Mutating a minibinder against Immunity protein 22

The target is Immunity protein 22.

Target sequence: MENSVALWVGNFSDESALRSYVDLQYDDEGEATSPFAQDAGLEWYDEDLVEVMMIDPEDPLRRIGEATHAGSFVSRLQPLAAALTGRNACILLYDLEDEVDMRPGASVSFIGTFSYIKKEDSL

Starting minibinder: NDEAFIKRLKQIIKEAKHKSPEIRQEIKRTVYRMIYIEKHMGNSAYGKRLIRRLLARLRALLRQ

Here is the predicted structure of the unmutated complex.
Amino acid sequence: MENSVALWVGNFSDESALRSYVDLQYDDEGEATSPFAQDAGLEWYDEDLVEVMMIDPEDPLRRIGEATHAGSFVSRLQPLAAALTGRNACILLYDLEDEVDMRPGASVSFIGTFSYIKKEDSL
Amino acid sequence: NDEAFIKRLKQIIKEAKHKSPEIRQEIKRTVYRMIYIEKHMGNSAYGKRLIRRLLARLRALLRQ
């Protein structure tokens, strides 16, 4: 329950394609969906807690280290560098309470969930 | 869930038909997000905070 961030990586043609993958589409019957939600087994997520970015496939941690709260969790990604290499995109989802259930053939790979410290708490 | 509130939100989409296509799309998206939140978490403090934030955004869109 304490501050957690879930991380996925994948390959997308550009930021617009990545954003389209993650943005929820809502209908007039009170339902929501996205390709990301379907791939990750999520019914909904707070879009204000999503951070997406294009990253460097040869040095992914440099760009991930620029994320809003990355100062407190990026070092824990060092041992996972092999899983991040070759990917040009990442998705960060803060304070997700639901369990991730990746479906076969998903467009992204789930890396894990890490604790983080909000910037205002790191004075 | 508040059926009267949801009905009023849907009516706002209809009343915005004179707006630019881009603004109409943003209004519709904002209204549909609010409908989802009202139906699924409208009784929670969290859901009420999200509704207030989205109402502010909707109000701003209607002024454009």

Every structure and every effect on binding described here comes from computation, not from an experiment.

1. The predicted binding call for Tyr32Lys, Arg33Tyr and Leu50Tyr is a large loss against the parent sequence (the best design so far, here the starting one). On the binder's helix 2, Tyr32 lies against target Tyr26, Asp27 and Asp28, while Arg33 rests on target Tyr26 and forms a salt bridge with Glu47. Binder Leu50, on helix 3, meets target Trp44. The mutant cannot be placed reliably on the target, so its contacts are unknown and no single mutation can be blamed.

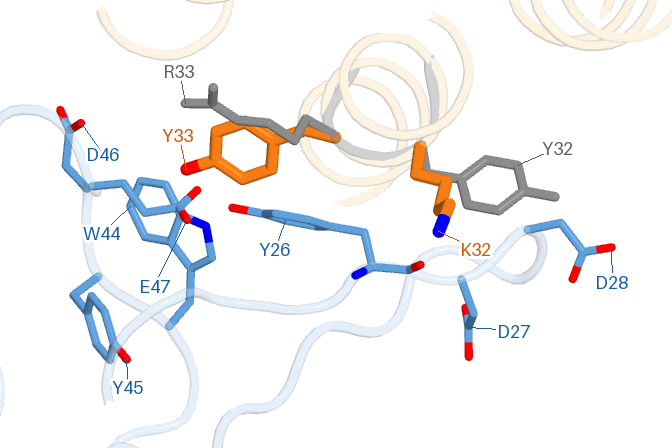
Tyr32Lys and Arg33Tyr overlaid on the parent pose near target Tyr26, Asp28 and Glu47, with old side chains gray, new ones orange and target residues blue. Here and below, any dashes link polar atoms that lie close in one sampled model; a bond that most other predictions lack is treated as absent in the text.

2. Once Arg33Met, Tyr36Ser and Lys39Asn are introduced, the modelled interaction weakens sharply. In the parent sequence, binder Tyr36 reaches from helix 2 to target Tyr26, Glu31, Ala32 and Trp44, and binder Lys39 hydrogen-bonds to the backbone of target Glu29. No dependable pose emerges, but serine is probably too small to cover that patch, and methionine cannot replace arginine's salt bridge.

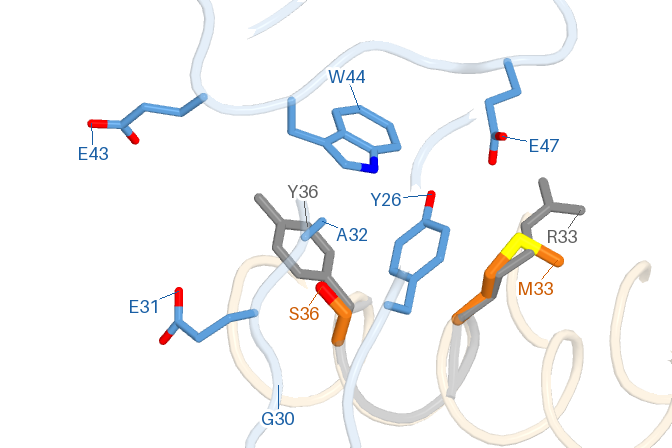
Tyr36Ser and Arg33Met overlaid on the parent pose near target Tyr26, Trp44 and Glu47.

3. The Tyr32Glu and Arg33His mutant is classed as strongly affinity-reducing in the prediction, and its binding mode is unresolved. Glutamate would replace an aromatic ring with a negative charge beside target Asp27 and Asp28. Histidine, shorter than arginine and mostly neutral, is a poorer partner for target Glu47. Either could be costly on such an acidic surface.

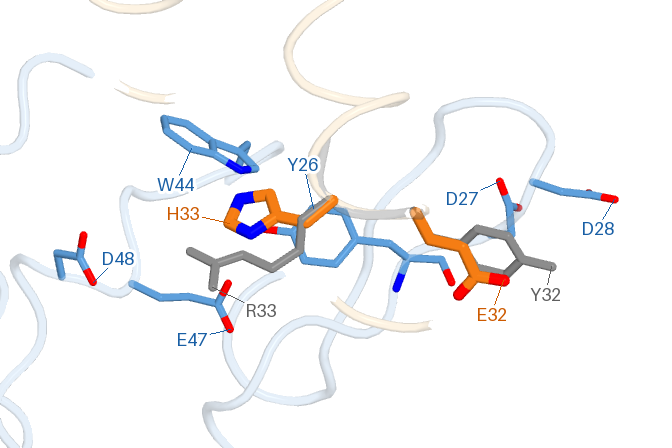
Tyr32Glu and Arg33His overlaid on the parent pose near target Asp27, Asp28 and Glu47.

4. With Arg29Tyr and Arg53Phe, the binder is predicted to grip the target far worse. Its Arg29, on helix 2, hydrogen-bonds to the backbone of target Leu24 and pairs with Glu47, while its Arg53, on helix 3, pairs with target Asp48. There is no trustworthy model of the new contacts, though losing both charge pairs at once is a plausible cause.

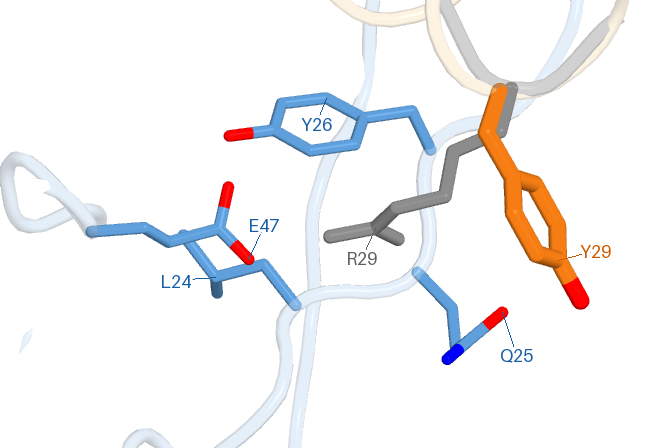
Arg29Tyr overlaid on the parent pose near target Leu24, Tyr26 and Glu47.

5. The computed binding call for Arg29Trp, Tyr46Gln and Arg53Glu is a large loss. Binder Tyr46, on helix 3, normally leans on target Trp44 and hydrogen-bonds to target Asp46. This design removes that ring and both arginine salt bridges, and would put an acid opposite target Asp48. Repulsion may contribute, but the pose is too uncertain to show it.

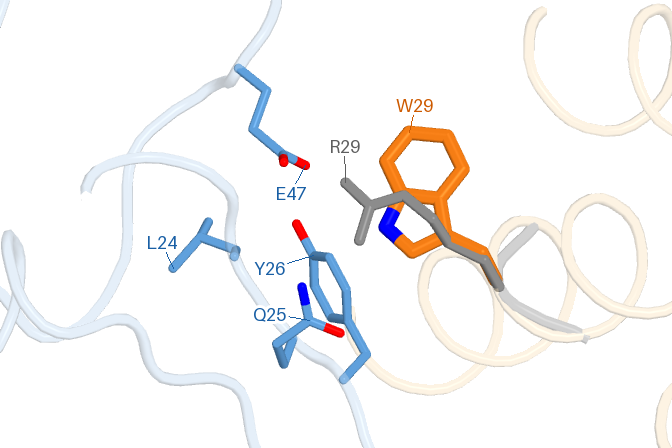
Arg29Trp overlaid on the parent pose near target Leu24, Tyr26 and Glu47.

6. Once Tyr32Glu, Ile35Gln and Arg53Glu go in, the predicted interaction becomes much weaker, with no reliable pose. Binder Ile35, on helix 2, only grazes target Asp28 and Gly30, so it has little contact to lose. The glutamates are likelier suspects, since each would face target aspartates, although the three effects cannot be separated.

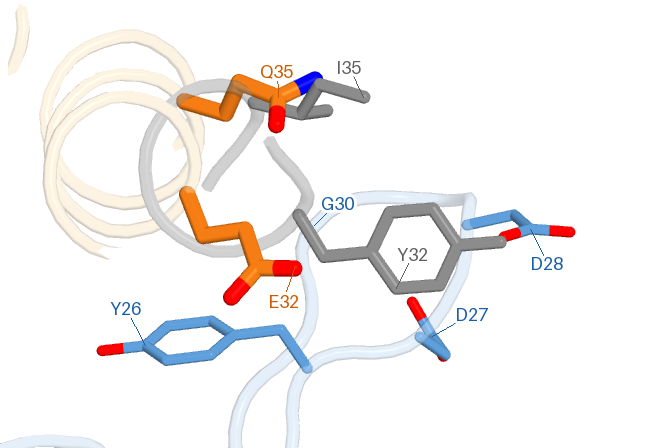
Tyr32Glu and Ile35Gln with target Tyr26, Asp27, Asp28 and Gly30.

7. The Met41Gln mutant is classed as affinity-reducing in the calculation. Binder Met41, on helix 2, sits against target Trp44. Glutamine is similar in length but polar, so the indole ring probably prefers a hydrophobic neighbour. That is an inference from the old contact, because the mutant's placement is uncertain.

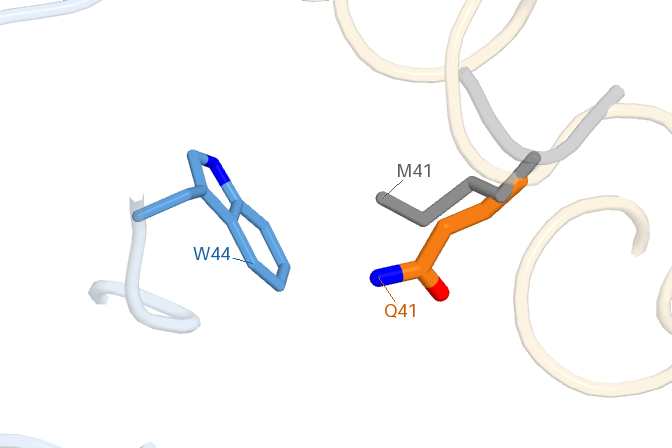
Met41Gln with target Trp44.

8. With Arg33Tyr and Tyr36Phe, the binder's modelled grip is far worse, and no clear pose is found. Binder position 36 keeps its ring and loses only a hydroxyl, whereas position 33 loses the charge that pairs with target Glu47. The latter is the more drastic chemical change, but this design does not isolate it.

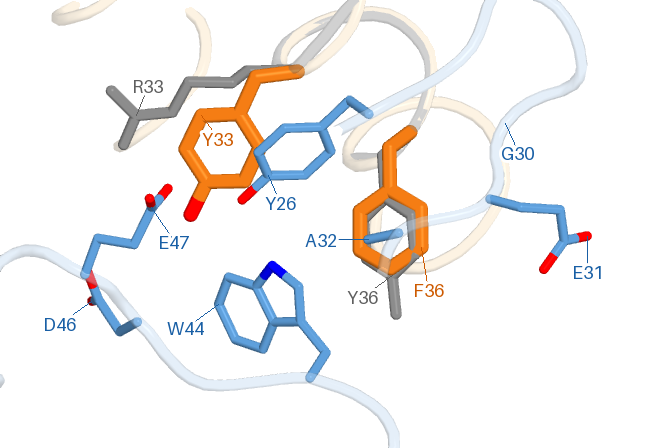
Tyr36Phe and Arg33Tyr overlaid on the parent pose near target Tyr26, Trp44 and Glu47.

9. The predicted binding call for Tyr32Phe and Arg33Trp is a heavy loss. Phenylalanine could in principle still lie along target Tyr26, Asp27 and Asp28, but bulky, neutral tryptophan cannot form a salt bridge with target Glu47. The complex is too poorly defined to tell whether either ring finds a partner.

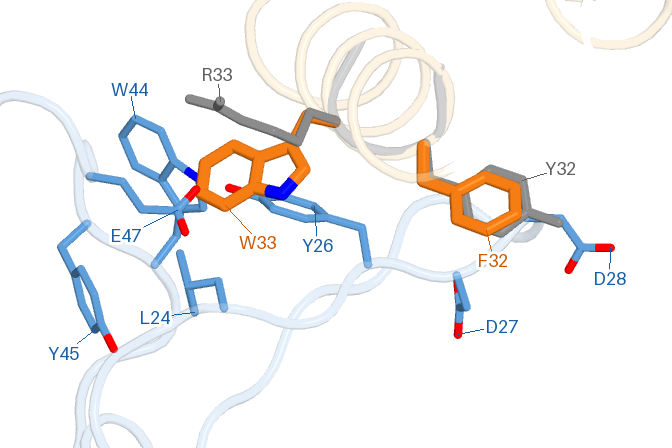
Tyr32Phe and Arg33Trp overlaid on the parent pose near target Tyr26, Asp28 and Glu47.

10. Once Arg33Gln is introduced alone, the computed interaction weakens greatly and the pose becomes unreliable. Glutamine can hydrogen-bond, but lacks the reach and charge that presumably let arginine lie on target Tyr26 while pairing with Glu47. Replacing binder Arg33 can therefore do the damage by itself, and may account for much of the loss in designs 1, 2, 3, 8 and 9. The starting design is still the parent sequence.

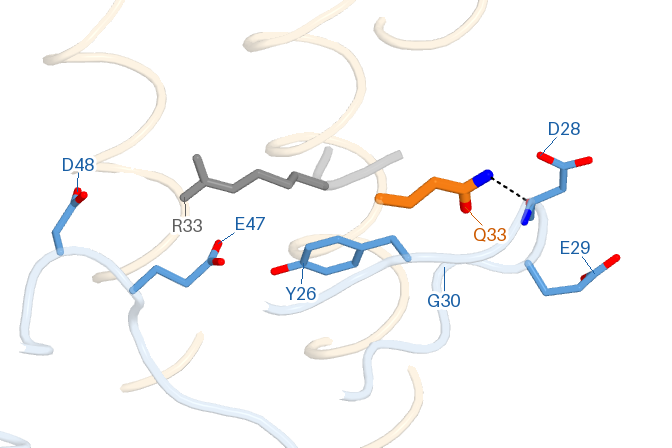
Arg33Gln with target Tyr26, Glu47 and Asp48.

11. The Arg53Lys mutant is classed as affinity-enhancing in the prediction and becomes the parent sequence. Lysine on helix 3 keeps the salt bridge that arginine makes with target Asp48, consistent with a positive charge suiting this spot. Since the contact is the same, it does not explain why lysine does better.

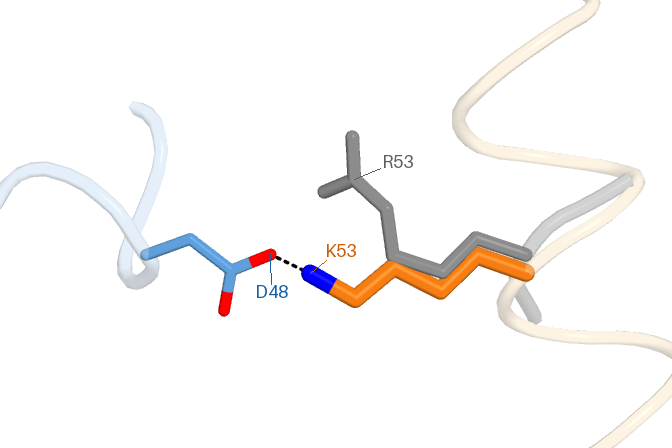
Arg53Lys with target Asp48.

12. With Phe5Leu, Arg29His and Tyr36His, the binder is predicted to grip better, and all three join Lys53 in the parent sequence. Binder position 5, on helix 1, has no lasting target contact before or after. His29 gives up arginine's salt bridge and its bond to the target Leu24 backbone, instead resting on target Tyr26 and hydrogen-bonding to Glu47. His36 stays against target Tyr26 and Trp44, but trades Glu31 and Ala32 for packing and a backbone hydrogen bond at Gly30. Elsewhere in the binder, Arg33 now also packs against target Glu47, Lys39 gains a salt bridge with target Glu29, and His40 moves its hydrogen bond from the target Gly30 backbone to Glu31. Binder Tyr32 and Tyr46 let go of target Asp27 and Trp44, respectively. Compact polar rings may fit this surface well, but no one mutation can take the credit.

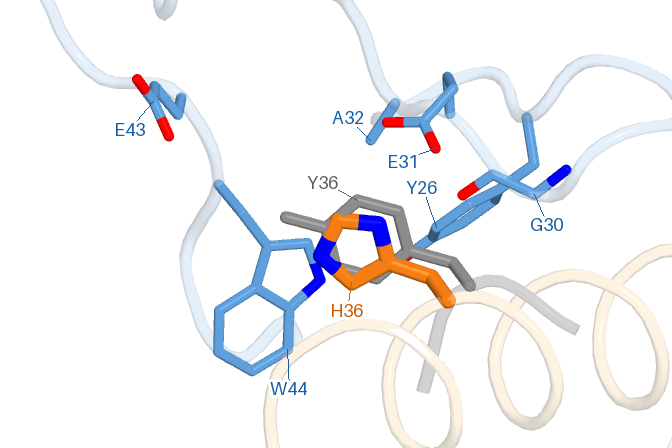
Tyr36His with target Tyr26, Gly30, Glu31 and Trp44.

13. The modelled binding call for His29Asn is a large loss. Asparagine keeps neither histidine's contact with target Tyr26 nor its hydrogen bond to Glu47, probably because it is shorter and has no ring. Binder Arg57, on helix 3, also loses a salt bridge with target Asp48. New packing of binder Tyr32 against target Asp27, and of binder Ile35 against target Gly30, evidently does not compensate.

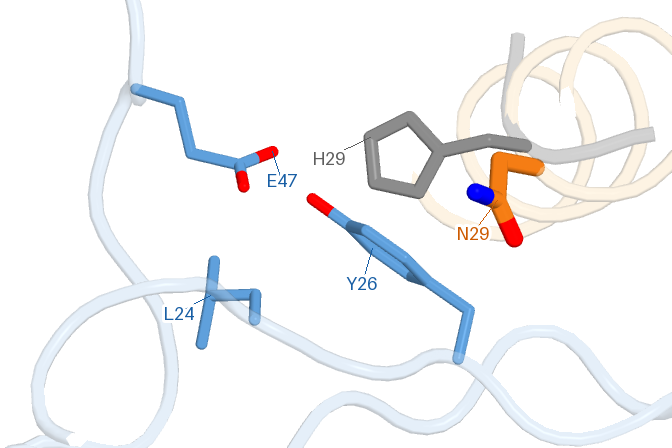
His29Asn with target Leu24, Tyr26 and Glu47.

14. Once His29Arg, His36Tyr and Met41Phe are introduced, the predicted interaction weakens sharply. The two reversions largely restore the starting contacts, and Phe41 meets target Trp44 as methionine does. However, salt bridges from binder Arg33 to target Asp46 and from binder Lys39 to target Glu29 disappear, and binder His40 returns from target Glu31 to the Gly30 backbone. The cause could be this altered polar network, the stiffer and bulkier phenylalanine, or both.

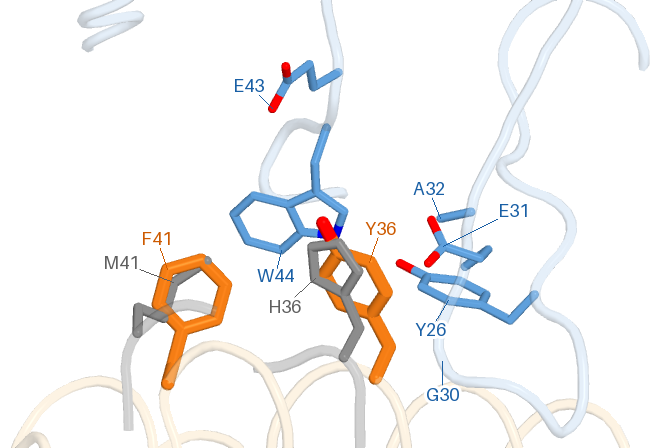
His36Tyr and Met41Phe with target Tyr26, Gly30 and Trp44.

15. The His40Tyr, Tyr46Asp and Leu50Pro mutant is classed as strongly affinity-reducing in the calculation, with no credible pose. In the parent sequence, binder His40 hydrogen-bonds to target Glu31, while target Asp46 takes a hydrogen bond from binder Tyr46 and touches binder Leu50. The new aspartate would face a like charge and proline is likely to distort helix 3, so little can be concluded about position 40.

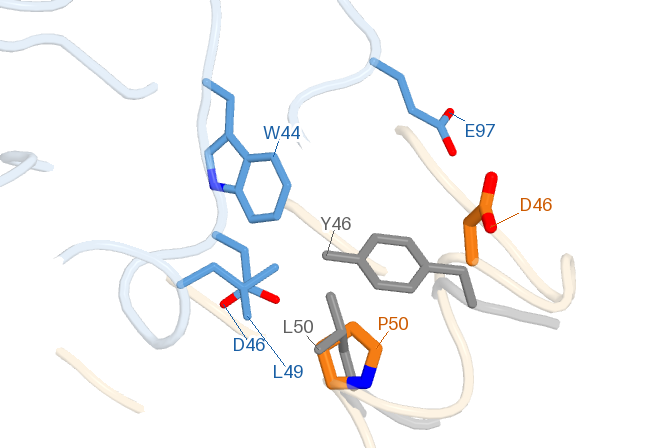
Binder Tyr46Asp and Leu50Pro overlaid on the parent pose near target Trp44, Asp46 and Leu49.

16. With Pro21Glu and Leu61Ile, the binder is expected to grip the target better, and both mutations are carried into the parent sequence. Neither position 21 on helix 2 nor position 61 on helix 3 consistently touches the target, before or after, so contacts do not explain the gain. Replacing proline might affect the binder's own helix, but that is a guess.

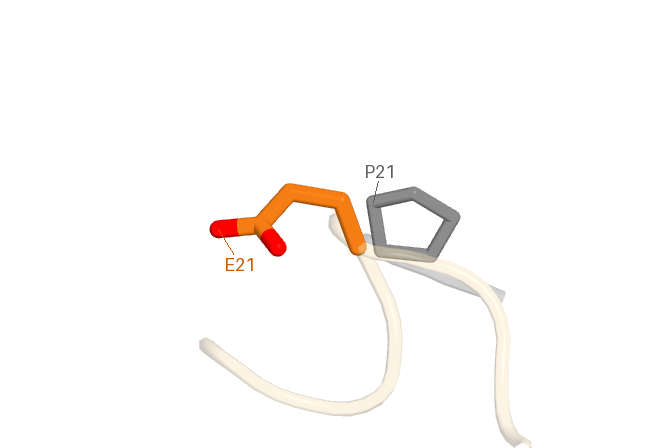
Pro21Glu, with no target residue near enough to be drawn.

17. The predicted binding call for Lys39Arg is a loss, so lysine stays. From helix 2, either side chain forms a salt bridge with target Glu29 and hydrogen-bonds to its backbone. The contacts offer no reason for the difference, a reminder that equal charge does not make two residues interchangeable.

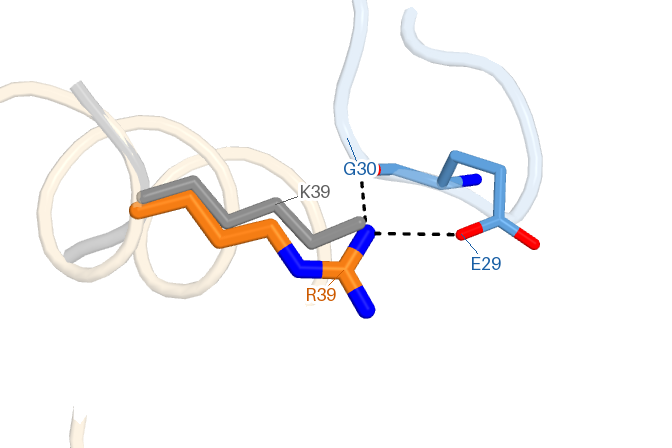
Lys39Arg with target Glu29 and Gly30.

18. Once Met41Ser is introduced, the modelled interaction weakens greatly, and methionine is kept. Small, polar serine loses the contact with target Trp44 and finds no stable substitute. Together with Met41Gln, this suggests that binder position 41 needs both reach and hydrophobic character.

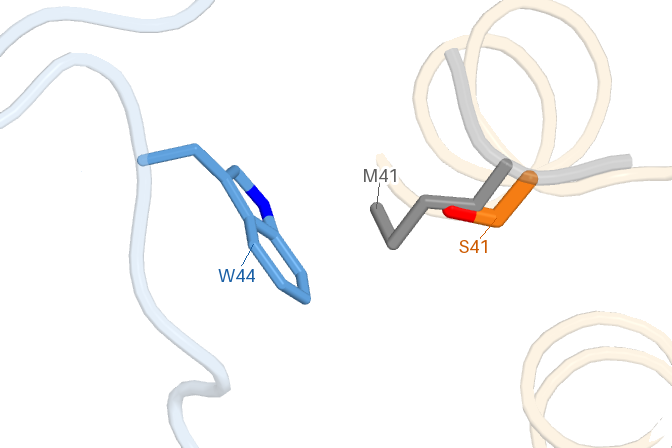
Met41Ser with target Trp44.

The best overall is design 16, which carries Phe5Leu, Pro21Glu, Arg29His, Tyr36His, Arg53Lys and Leu61Ile. It is predicted to bind far better than the starting design, and its interface is modelled with confidence.

Final sequence: NDEALIKRLKQIIKEAKHKSEEIRQEIKHTVYRMIHIEKHMGNSAYGKRLIRKLLARLRAILRQ

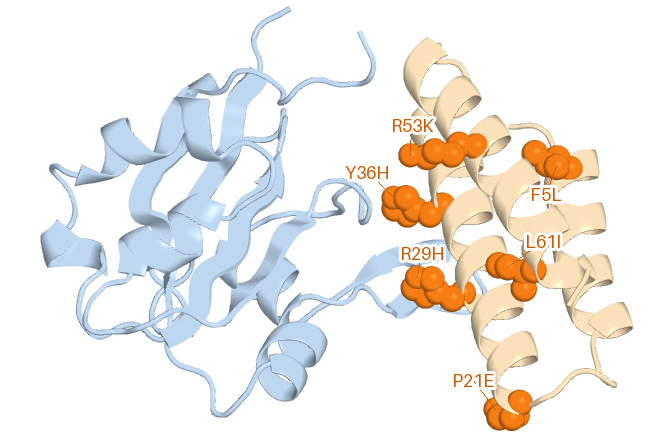
The whole final complex, with the target pale blue, the binder pale orange and side chains that differ from the start as orange spheres.

The predictions favor a binder that covers target Tyr26 and Trp44 while offering positive charges and hydrogen bonds to the acidic residues around them. Helix 2 carries most of the interface. The clearest single-mutation evidence supports binder Arg33, which lies on target Tyr26 and pairs with Asp46, Glu47 and Asp48; binder His29, which spans target Tyr26 and Glu47; and a long hydrophobic methionine at binder position 41 against target Trp44, which binder Ile37 also touches. Lysine is preferred to arginine at binder positions 39 and 53, facing target Glu29 and Asp48, and binder Arg57 shares the latter partner.

Support is less direct for the binder's other rings, which change only in combinations: Tyr32 against target Tyr26 and Asp28, His36 against target Tyr26 and Trp44 with a bond to the Gly30 backbone, and His40 and Tyr46 hydrogen-bonding to target Glu31 and Asp46. On the binder, the predictions argue against replacing Arg33, shortening His29 to asparagine or making position 41 polar. More tentatively, they also disfavor acids at positions 32, 46 and 53 and proline within helix 3.